User: The target is a DUF4160 domain-containing protein from Gammaproteobacteria.

Target sequence: MPEIDAFLGLSFCLYFFDNKQHKLPHLHVKYGSYELIIAIETGENLEGYLPNKQRKRAEDYIAQHKPQLMLMWQKAVRGENPGKLGDMGGVC

Starting nanobody, numbered sequentially along the chain: EVQLVESGGGLVQAGGSLRLSCAASGSISLDYTTRWYRQAPGKQRELVASIYSSGIKYYVDSVKGRFTISRDNAENTLYLQMNSLKPEDTAVYYCWDSDYDDPITEYWGQGTQVTVSS

The two are predicted to dock like this:
């Protein structure tokens, strides 16, 4: 279960071959015991939920990184390592 | 009491323009992600546009370049400027937001009808 980024208590994960029930490109976002499955293209809720403040932060983050997230999702559905979003350009 | 109220719909000829407004009241904040959806007769409701906290915007391909989503945070109002309208844009348009405290509660307006004649 590759975590591709984390910040402010949010964890963003892509799962290999994770297109059985949700065919759209999607991401798992975790916050404490909450989990949201969210469409990368639209930011819409596919399953689960987060507290709405954290949901809106996750939506904004995904929108800022959408082209890279789409590439990473394509790799994950093929069983390839998607890498980490912040590996090359994290801001400190 | 929490409400979203759309306005600005109407009948317009193809190639025309309309500006939709969505006023939010109560504890609803449009400072975060907010969206426009539409539902044409006999079809499922579809996302049209989103605006995120950062100001990044999303548009469905069929409206890209013709529609502009915006908001006025001081007036707590969401807008959709619709240019170069086509008969295919005929639908009831809804604004959308989610409850600040309840992670599963969403708010929808009653909708505003847009009819584009050829």
């Amino acid at each position: 279960m590759p975590e591709i980024d984390a910040f402010l208590g949010l964890s963003f994960c892509l799962y290999f071959f994770d297109n059985k029930q949700h065919k759209l490109p999607h991401l798992h976002v975790k916050y404490g015991s909450y989990e949201l499955i969210i469409a990368i293209e639209t930011g819409e809720n596919l399953e689960g939920y987060l507290p709405n403040k954290q949901r809106k932060r996750a939506e904004d983050y995904i929108a800022q990184h959408k082209p890279q997230l789409m590439l990473m999702w394509q790799k994950a559905v093929r069983g390839e390592n998607p890498g980490k979003l912040g590996d090359m350009g994290g801001v400190c | 009491e929490v409400q979203l109220v759309e306005s600005g719909g109407g009948l317009v000829q193809a190639g025309g323009s309309l500006r939709l407004s969505c006023a939010a009241s109560g504890s609803i904040s449009l400072d975060y992600t907010t969206r426009w959806y539409r539902q044409a007769p006999g079809k499922q409701r579809e996302l049209v546009a989103s605006i995120y906290s950062s100001g990044i915007k999303y548009y469905v391909d069929s409206v890209k370049g013709r529609f502009t989503i915006s908001r006025d945070n001081a007036e707590n109002t969401l807008y959709l400027q619709m240019n170069s309208l086509k008969p295919e844009d005929t639908a009831v348009y809804y604004c959308w937001d989610s409850d600040y405290d309840d992670p599963i509660t969403e708010y929808w307006g009653q909708g505003t009808q847009v009819t584009v004649s050829s």

All structures and binding outcomes here are computed predictions, untested by experiment.

What does D97G do in the binder's CDR3?

Model: D97G is predicted to weaken binding. Asp97 forms a salt bridge with Lys56 on a target helix. Glycine has no side chain to supply that charge, and the model cannot place the variant confidently. The starting design stays.

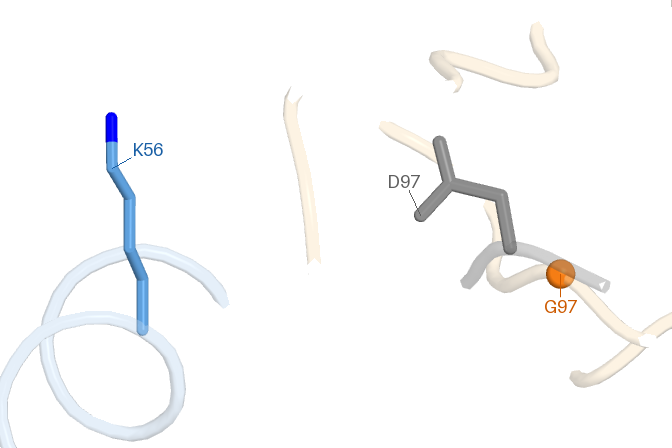
D97G beside target Lys56, with the old side chain gray, the new residue orange and the target's residues blue. Dashes in these pictures mark polar contacts in a single prediction; the description keeps to bonds found in a majority of the models.

User: What about T33S in CDR1 with P103Y in CDR3?

Model: Predicted affinity increases, making this the best design so far. Ser33 keeps threonine's hydrogen bond to target Glu59, loses the packing there and adds a backbone hydrogen bond to target Lys56. Pro103 lies against target Tyr49 and Pro51, whereas Tyr103 packs against Pro51 and Tyr34, hydrogen-bonds to Tyr34 and pairs backbones with Asn52. Binder Ser98 also gains a hydrogen bond to Lys56. Neither mutation can take sole credit.

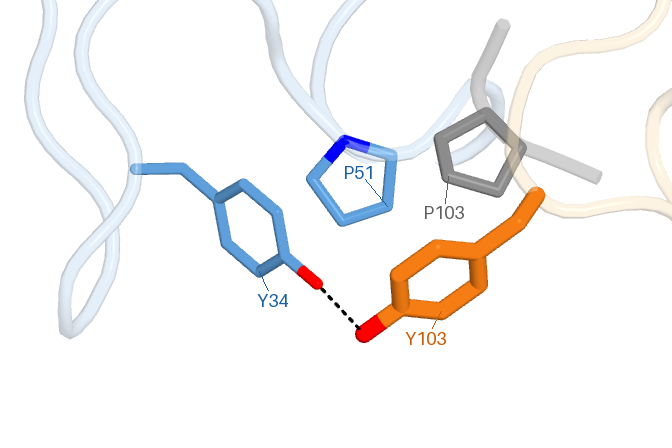
P103Y near target Tyr34 and Pro51, with the old binder laid onto the new pose.

User: And adding S53I in CDR2?

Model: S53I is predicted to strengthen binding and is carried forward. Ser53 hydrogen-bonds to target Asp60, while isoleucine rests against target Lys56, Arg57 and Asp60. The carbon portions of these charged side chains probably offer a useful nonpolar surface. Binder Ser33 and Ser98 gain hydrogen bonds to target Lys56 and Arg55, respectively, although binder Arg35 stops packing against target Glu44 and binder Glu106 loses a salt bridge to Arg55.

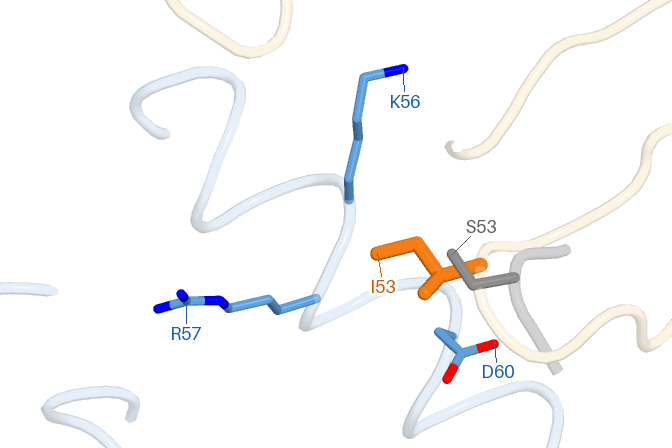
S53I with target Lys56, Arg57 and Asp60.

User: How does D97K fare on that design?

Model: This variant is far less likely to bind, by the model. The aspartate that pairs with target Lys56 becomes another positive charge, and no reliable pose emerges. Together with D97G, this suggests that the salt bridge matters, with repulsion a possible extra cost.

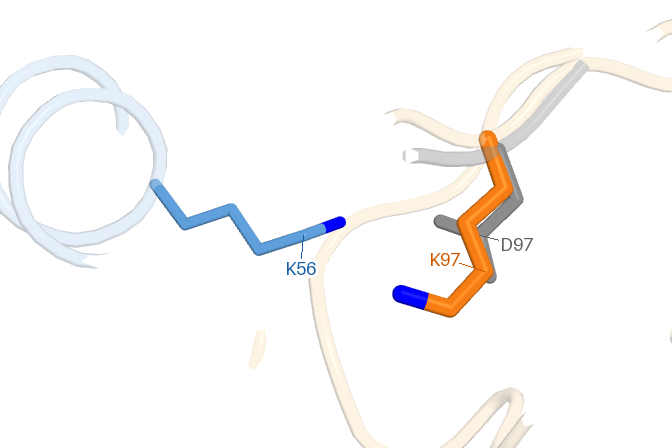
D97K near target Lys56, laid onto the earlier design's pose.

User: What happens with S33K and Y103I together?

Model: Predicted affinity decreases sharply. Ser33 hydrogen-bonds to target Lys56 and Glu59, and Tyr103 lies against target Tyr34 and Pro51, but their replacements cannot be placed with confidence. Lysine may be too large or repel Lys56, and isoleucine may substitute poorly for a flat ring. The two effects cannot be separated.

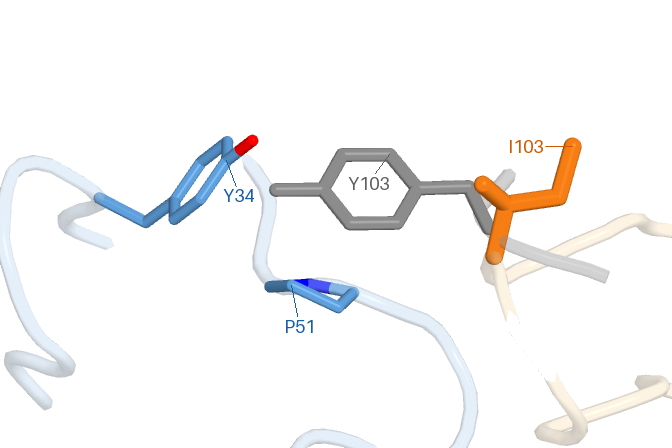
Y103I near target Tyr34 and Pro51, overlaid on the earlier design's pose.

User: And S98G with Y100P, both in CDR3?

Model: Predicted affinity is about the same, so the pair is not adopted. Gly98 keeps a backbone hydrogen bond to target Lys56 but loses serine's other contacts with target Asn52, Arg55 and Lys56. Tyr100 packs against target Lys53 and Lys56, while proline makes no consistent contact. Binder Tyr32 also stops packing against Lys56, and binder Ser33 trades a hydrogen bond there for packing. Both replaced side chains seem dispensable, at least in this combination.

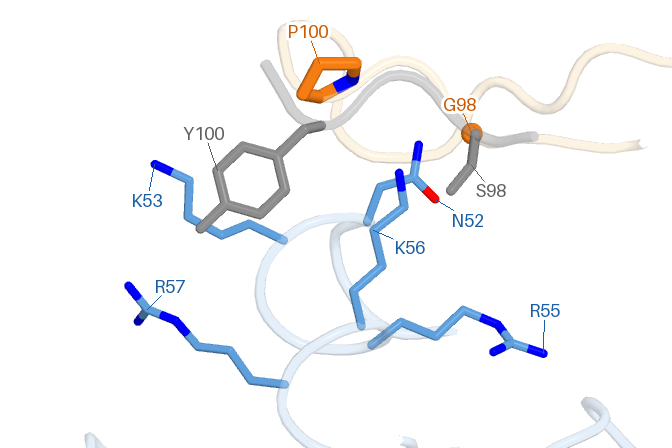
S98G and Y100P with target Asn52, Lys53, Arg55, Lys56 and Arg57.

User: What does D99R do in the same loop?

Model: It is predicted to weaken binding greatly. Asp99 makes a backbone hydrogen bond to target Asn52, which arginine only grazes. Binder Asp102 loses its bond to Asn52 too, and binder Ser33 and Ser98 lose hydrogen bonds to target Lys56. A long positive side chain near this basic helix may unsettle the surrounding loops.

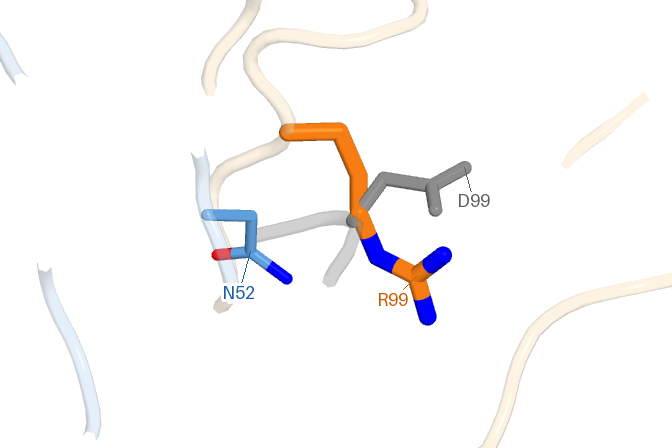
D99R beside target Asn52, with the old binder laid onto the new pose.

User: How about R35K in CDR1 with Y52N in CDR2?

Model: By the model, the variant is much less likely to bind. Arg35 forms a salt bridge with target Glu59 and hydrogen-bonds to the backbone of target Gly43. Binder Tyr52 bonds to the target's Thr42 backbone and covers Glu59, Asp60 and Ala63. The variant has no dependable pose. The shorter side chains may fail to reach these partners, though either mutation could be responsible.

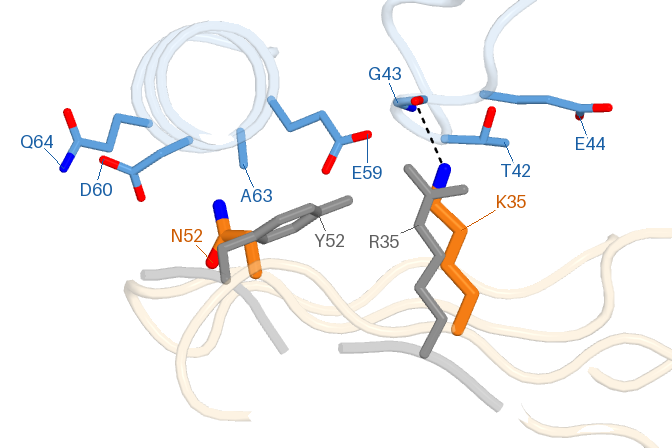
Y52N and R35K with target Thr42, Gly43, Glu44, Glu59, Asp60, Ala63 and Gln64.

User: What about S33G?

Model: Predicted affinity increases, and this becomes the best design so far. Glycine gives up serine's side-chain hydrogen bonds to target Lys56 and Glu59 but keeps the backbone bond to Lys56. Binder Tyr32 gains its own backbone bond to that lysine, while binder Ser98 loses a hydrogen bond to it. Removing the side chain may let CDR1 settle against the helix.

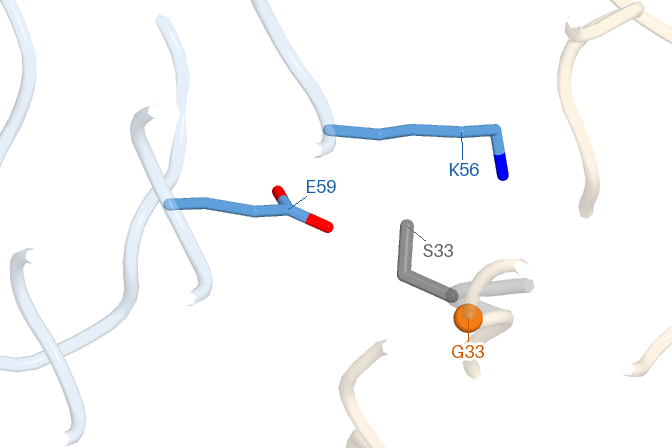
S33G with target Lys56 and Glu59.

User: And S54G, in CDR2?

Model: S54G is predicted to weaken binding substantially. Ser54 hydrogen-bonds to target Asp60 through both backbone and side chain, and glycine keeps only the backbone bond. Binder Ser98 regains a hydrogen bond to target Lys56, which apparently cannot make up for the lost pairing of hydroxyl and carboxylate.

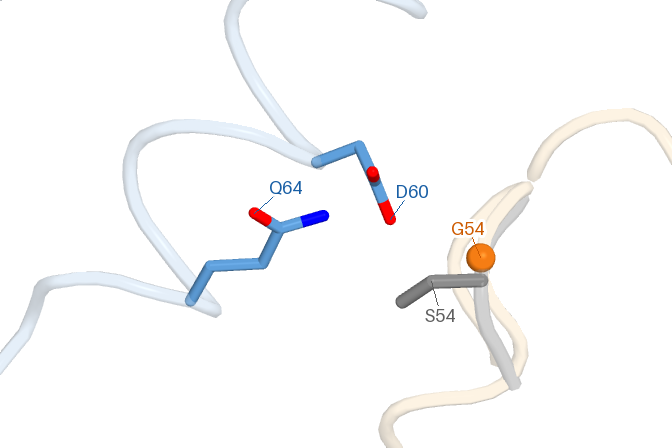
S54G with target Asp60 and Gln64.

User: What comes of combining I53N and Y103I?

Model: Predicted affinity decreases steeply. Binder Ile53 packs along target Lys56, Arg57 and Asp60, while Tyr103 meets target Pro51 and the Asn52 backbone. The new contacts are too uncertain to describe. Polar asparagine may suit the helix surface poorly, and Y103I again appears in a much poorer variant, but neither mutation is isolated.

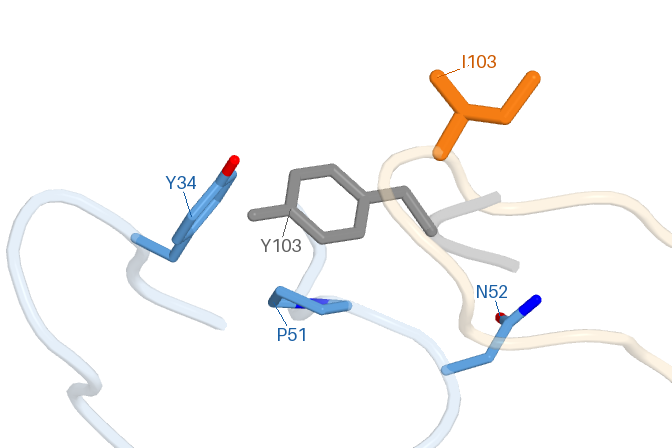
Y103I near target Tyr34, Pro51 and Asn52, laid onto the earlier design's pose.

User: And Y100V with D102K in CDR3?

Model: The model makes this variant far less likely to bind. In the best design so far, Tyr100 lies against target Lys53 and Lys56 and hydrogen-bonds to Arg57, while the Asp102 backbone bonds to target Asn52. The variant yields no trustworthy pose. Since proline is tolerated at position 100 in an earlier pair, the charge reversal is a plausible cause, though valine may contribute.

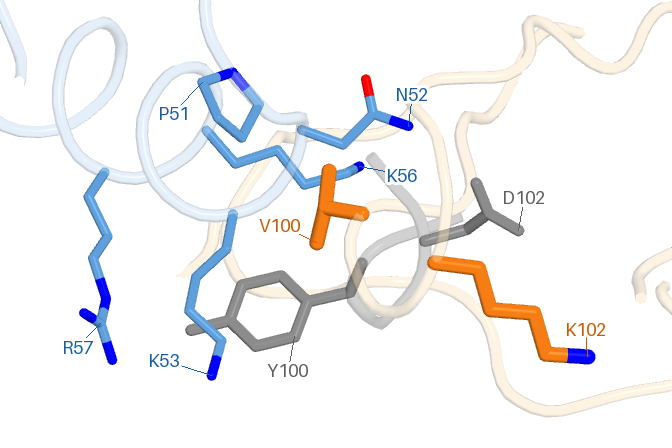
Y100V and D102K near target Pro51, Asn52, Lys53, Lys56 and Arg57, overlaid on the earlier design's pose.

User: What if S54G comes with S98D?

Model: The pair is predicted to weaken binding greatly. Asp98 stays against target Asn52 and replaces serine's hydrogen bond to target Arg55 with salt bridges to Arg55 and Lys56, plus a backbone bond to Lys56. Gly54 again lacks the side-chain bond to target Asp60. S54G alone brings a large decrease, so Asp98 need not be harmful, but it provides no rescue.

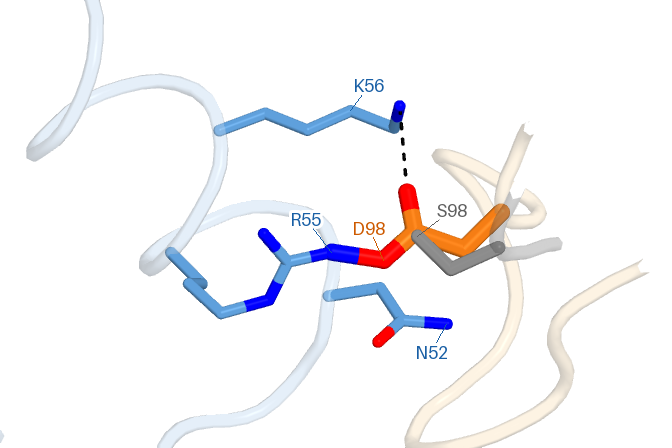
S98D with target Asn52, Arg55 and Lys56.

User: How does the reversion I53S fare?

Model: Predicted affinity decreases by a large margin. Isoleucine's packing against target Lys56, Arg57 and Asp60 shrinks to a faint contact with Asp60, and binder Tyr100 loses its hydrogen bond to Arg57. This supports the inference that nonpolar bulk suits binder position 53.

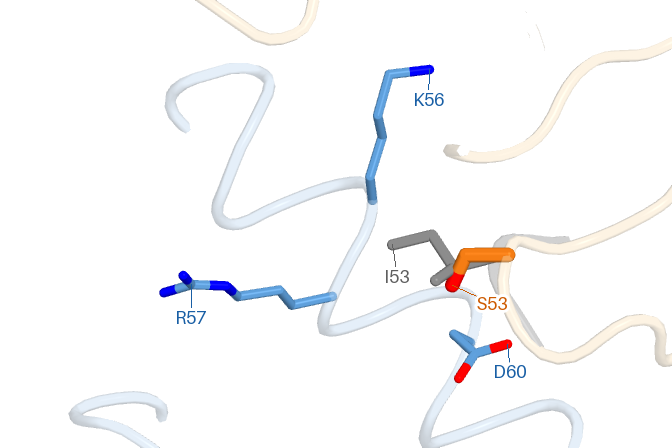
I53S with target Lys56, Arg57 and Asp60.

User: What about S98R?

Model: With S98R, the nanobody is much less likely to bind, by the model. Serine fits against target Asn52 and hydrogen-bonds to target Arg55, whereas the arginine variant cannot be placed reliably. Its bulk and positive charge probably sit badly beside target Arg55 and Lys56.

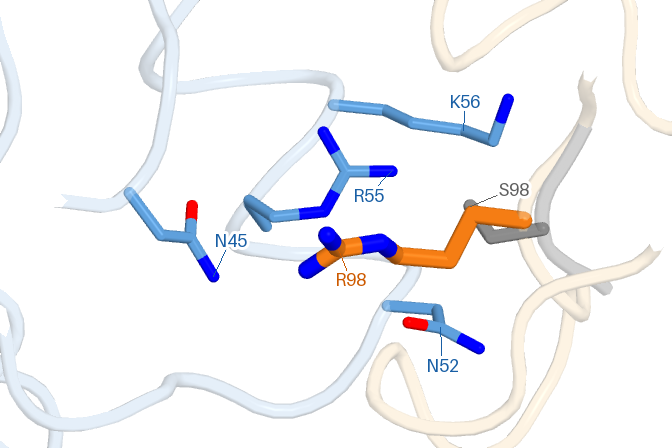
S98R near target Asn45, Asn52, Arg55 and Lys56, laid onto the earlier design's pose.

User: And T105S in CDR3?

Model: Predicted affinity is essentially unchanged, and Thr105 stays. Serine keeps the backbone hydrogen bond to target Asn52 and adds one from its side chain, while binder Tyr100 gains a backbone pairing with target Lys53. The contacts do not explain why these additions bring no gain.

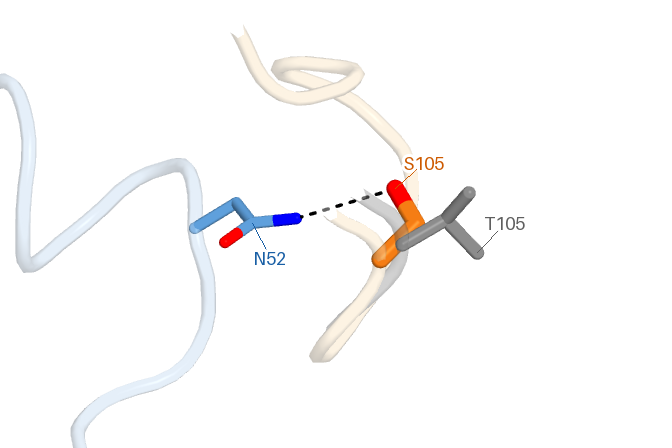
T105S beside target Asn52.

User: What does I56P do in CDR2?

Model: It is predicted to weaken binding. Binder Ile56 rests against Ala63 and Gln64 on the target helix, and proline reaches only Ala63. Binder Ile53 gains a backbone hydrogen bond to target Asp60, but the lost packing or proline's constrained backbone may outweigh it.

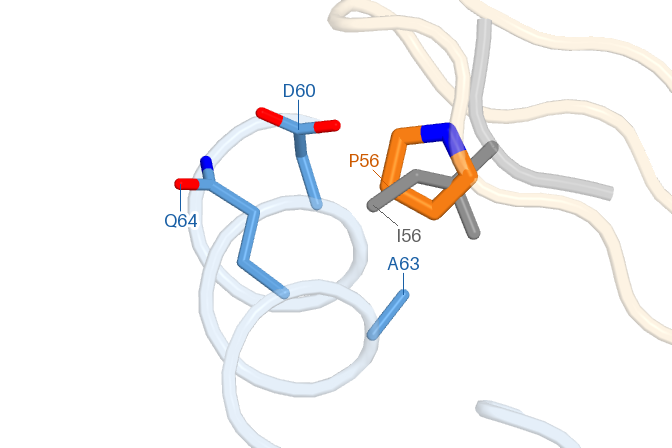
I56P with target Asp60, Ala63 and Gln64.

User: Which design is best overall?

Model: It carries T33G (by way of serine), S53I and P103Y. By the model, it is far more likely to bind than the starting nanobody, although confidence in its interface is moderate.

Its sequence: EVQLVESGGGLVQAGGSLRLSCAASGSISLDYGTRWYRQAPGKQRELVASIYISGIKYYVDSVKGRFTISRDNAENTLYLQMNSLKPEDTAVYYCWDSDYDDYITEYWGQGTQVTVSS

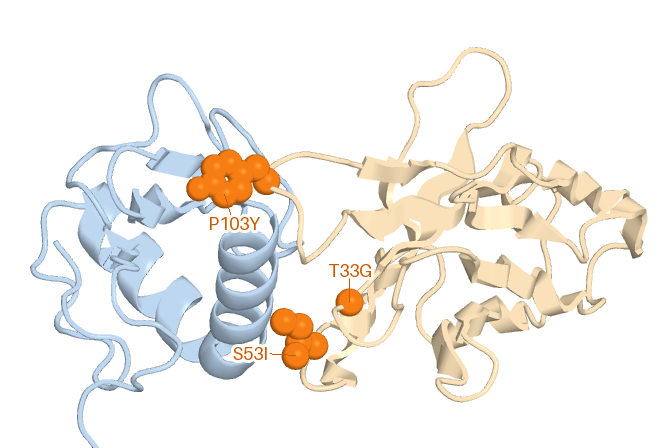
The whole final complex, with the target pale blue, the binder pale orange and side chains that differ from the start as orange spheres.

User: What does this target want from a binder?

Model: The predictions favor a close fit along the target helix from Asn52 to Gln64. On the binder, single mutations support glycine at 33, nonpolar isoleucines at 53 and 56, a serine hydroxyl at 54 for target Asp60, and an acidic residue at 97 for target Lys56. Paired mutations suggest, less firmly, keeping binder Arg35 and Tyr52, which span the helix and a neighboring target loop, and an aromatic residue at 103 against target Pro51.

The predictions disfavor new positive charge near the helix's basic stretch: every variant with lysine or arginine at binder position 33, 97, 98, 99 or 102 has much lower predicted affinity, although those at 33 and 102 carry a second mutation. They also disfavor trimming binder side chains at 53, 54, 56 or 97, and they do not reliably reward extra hydrogen bonds or salt bridges elsewhere.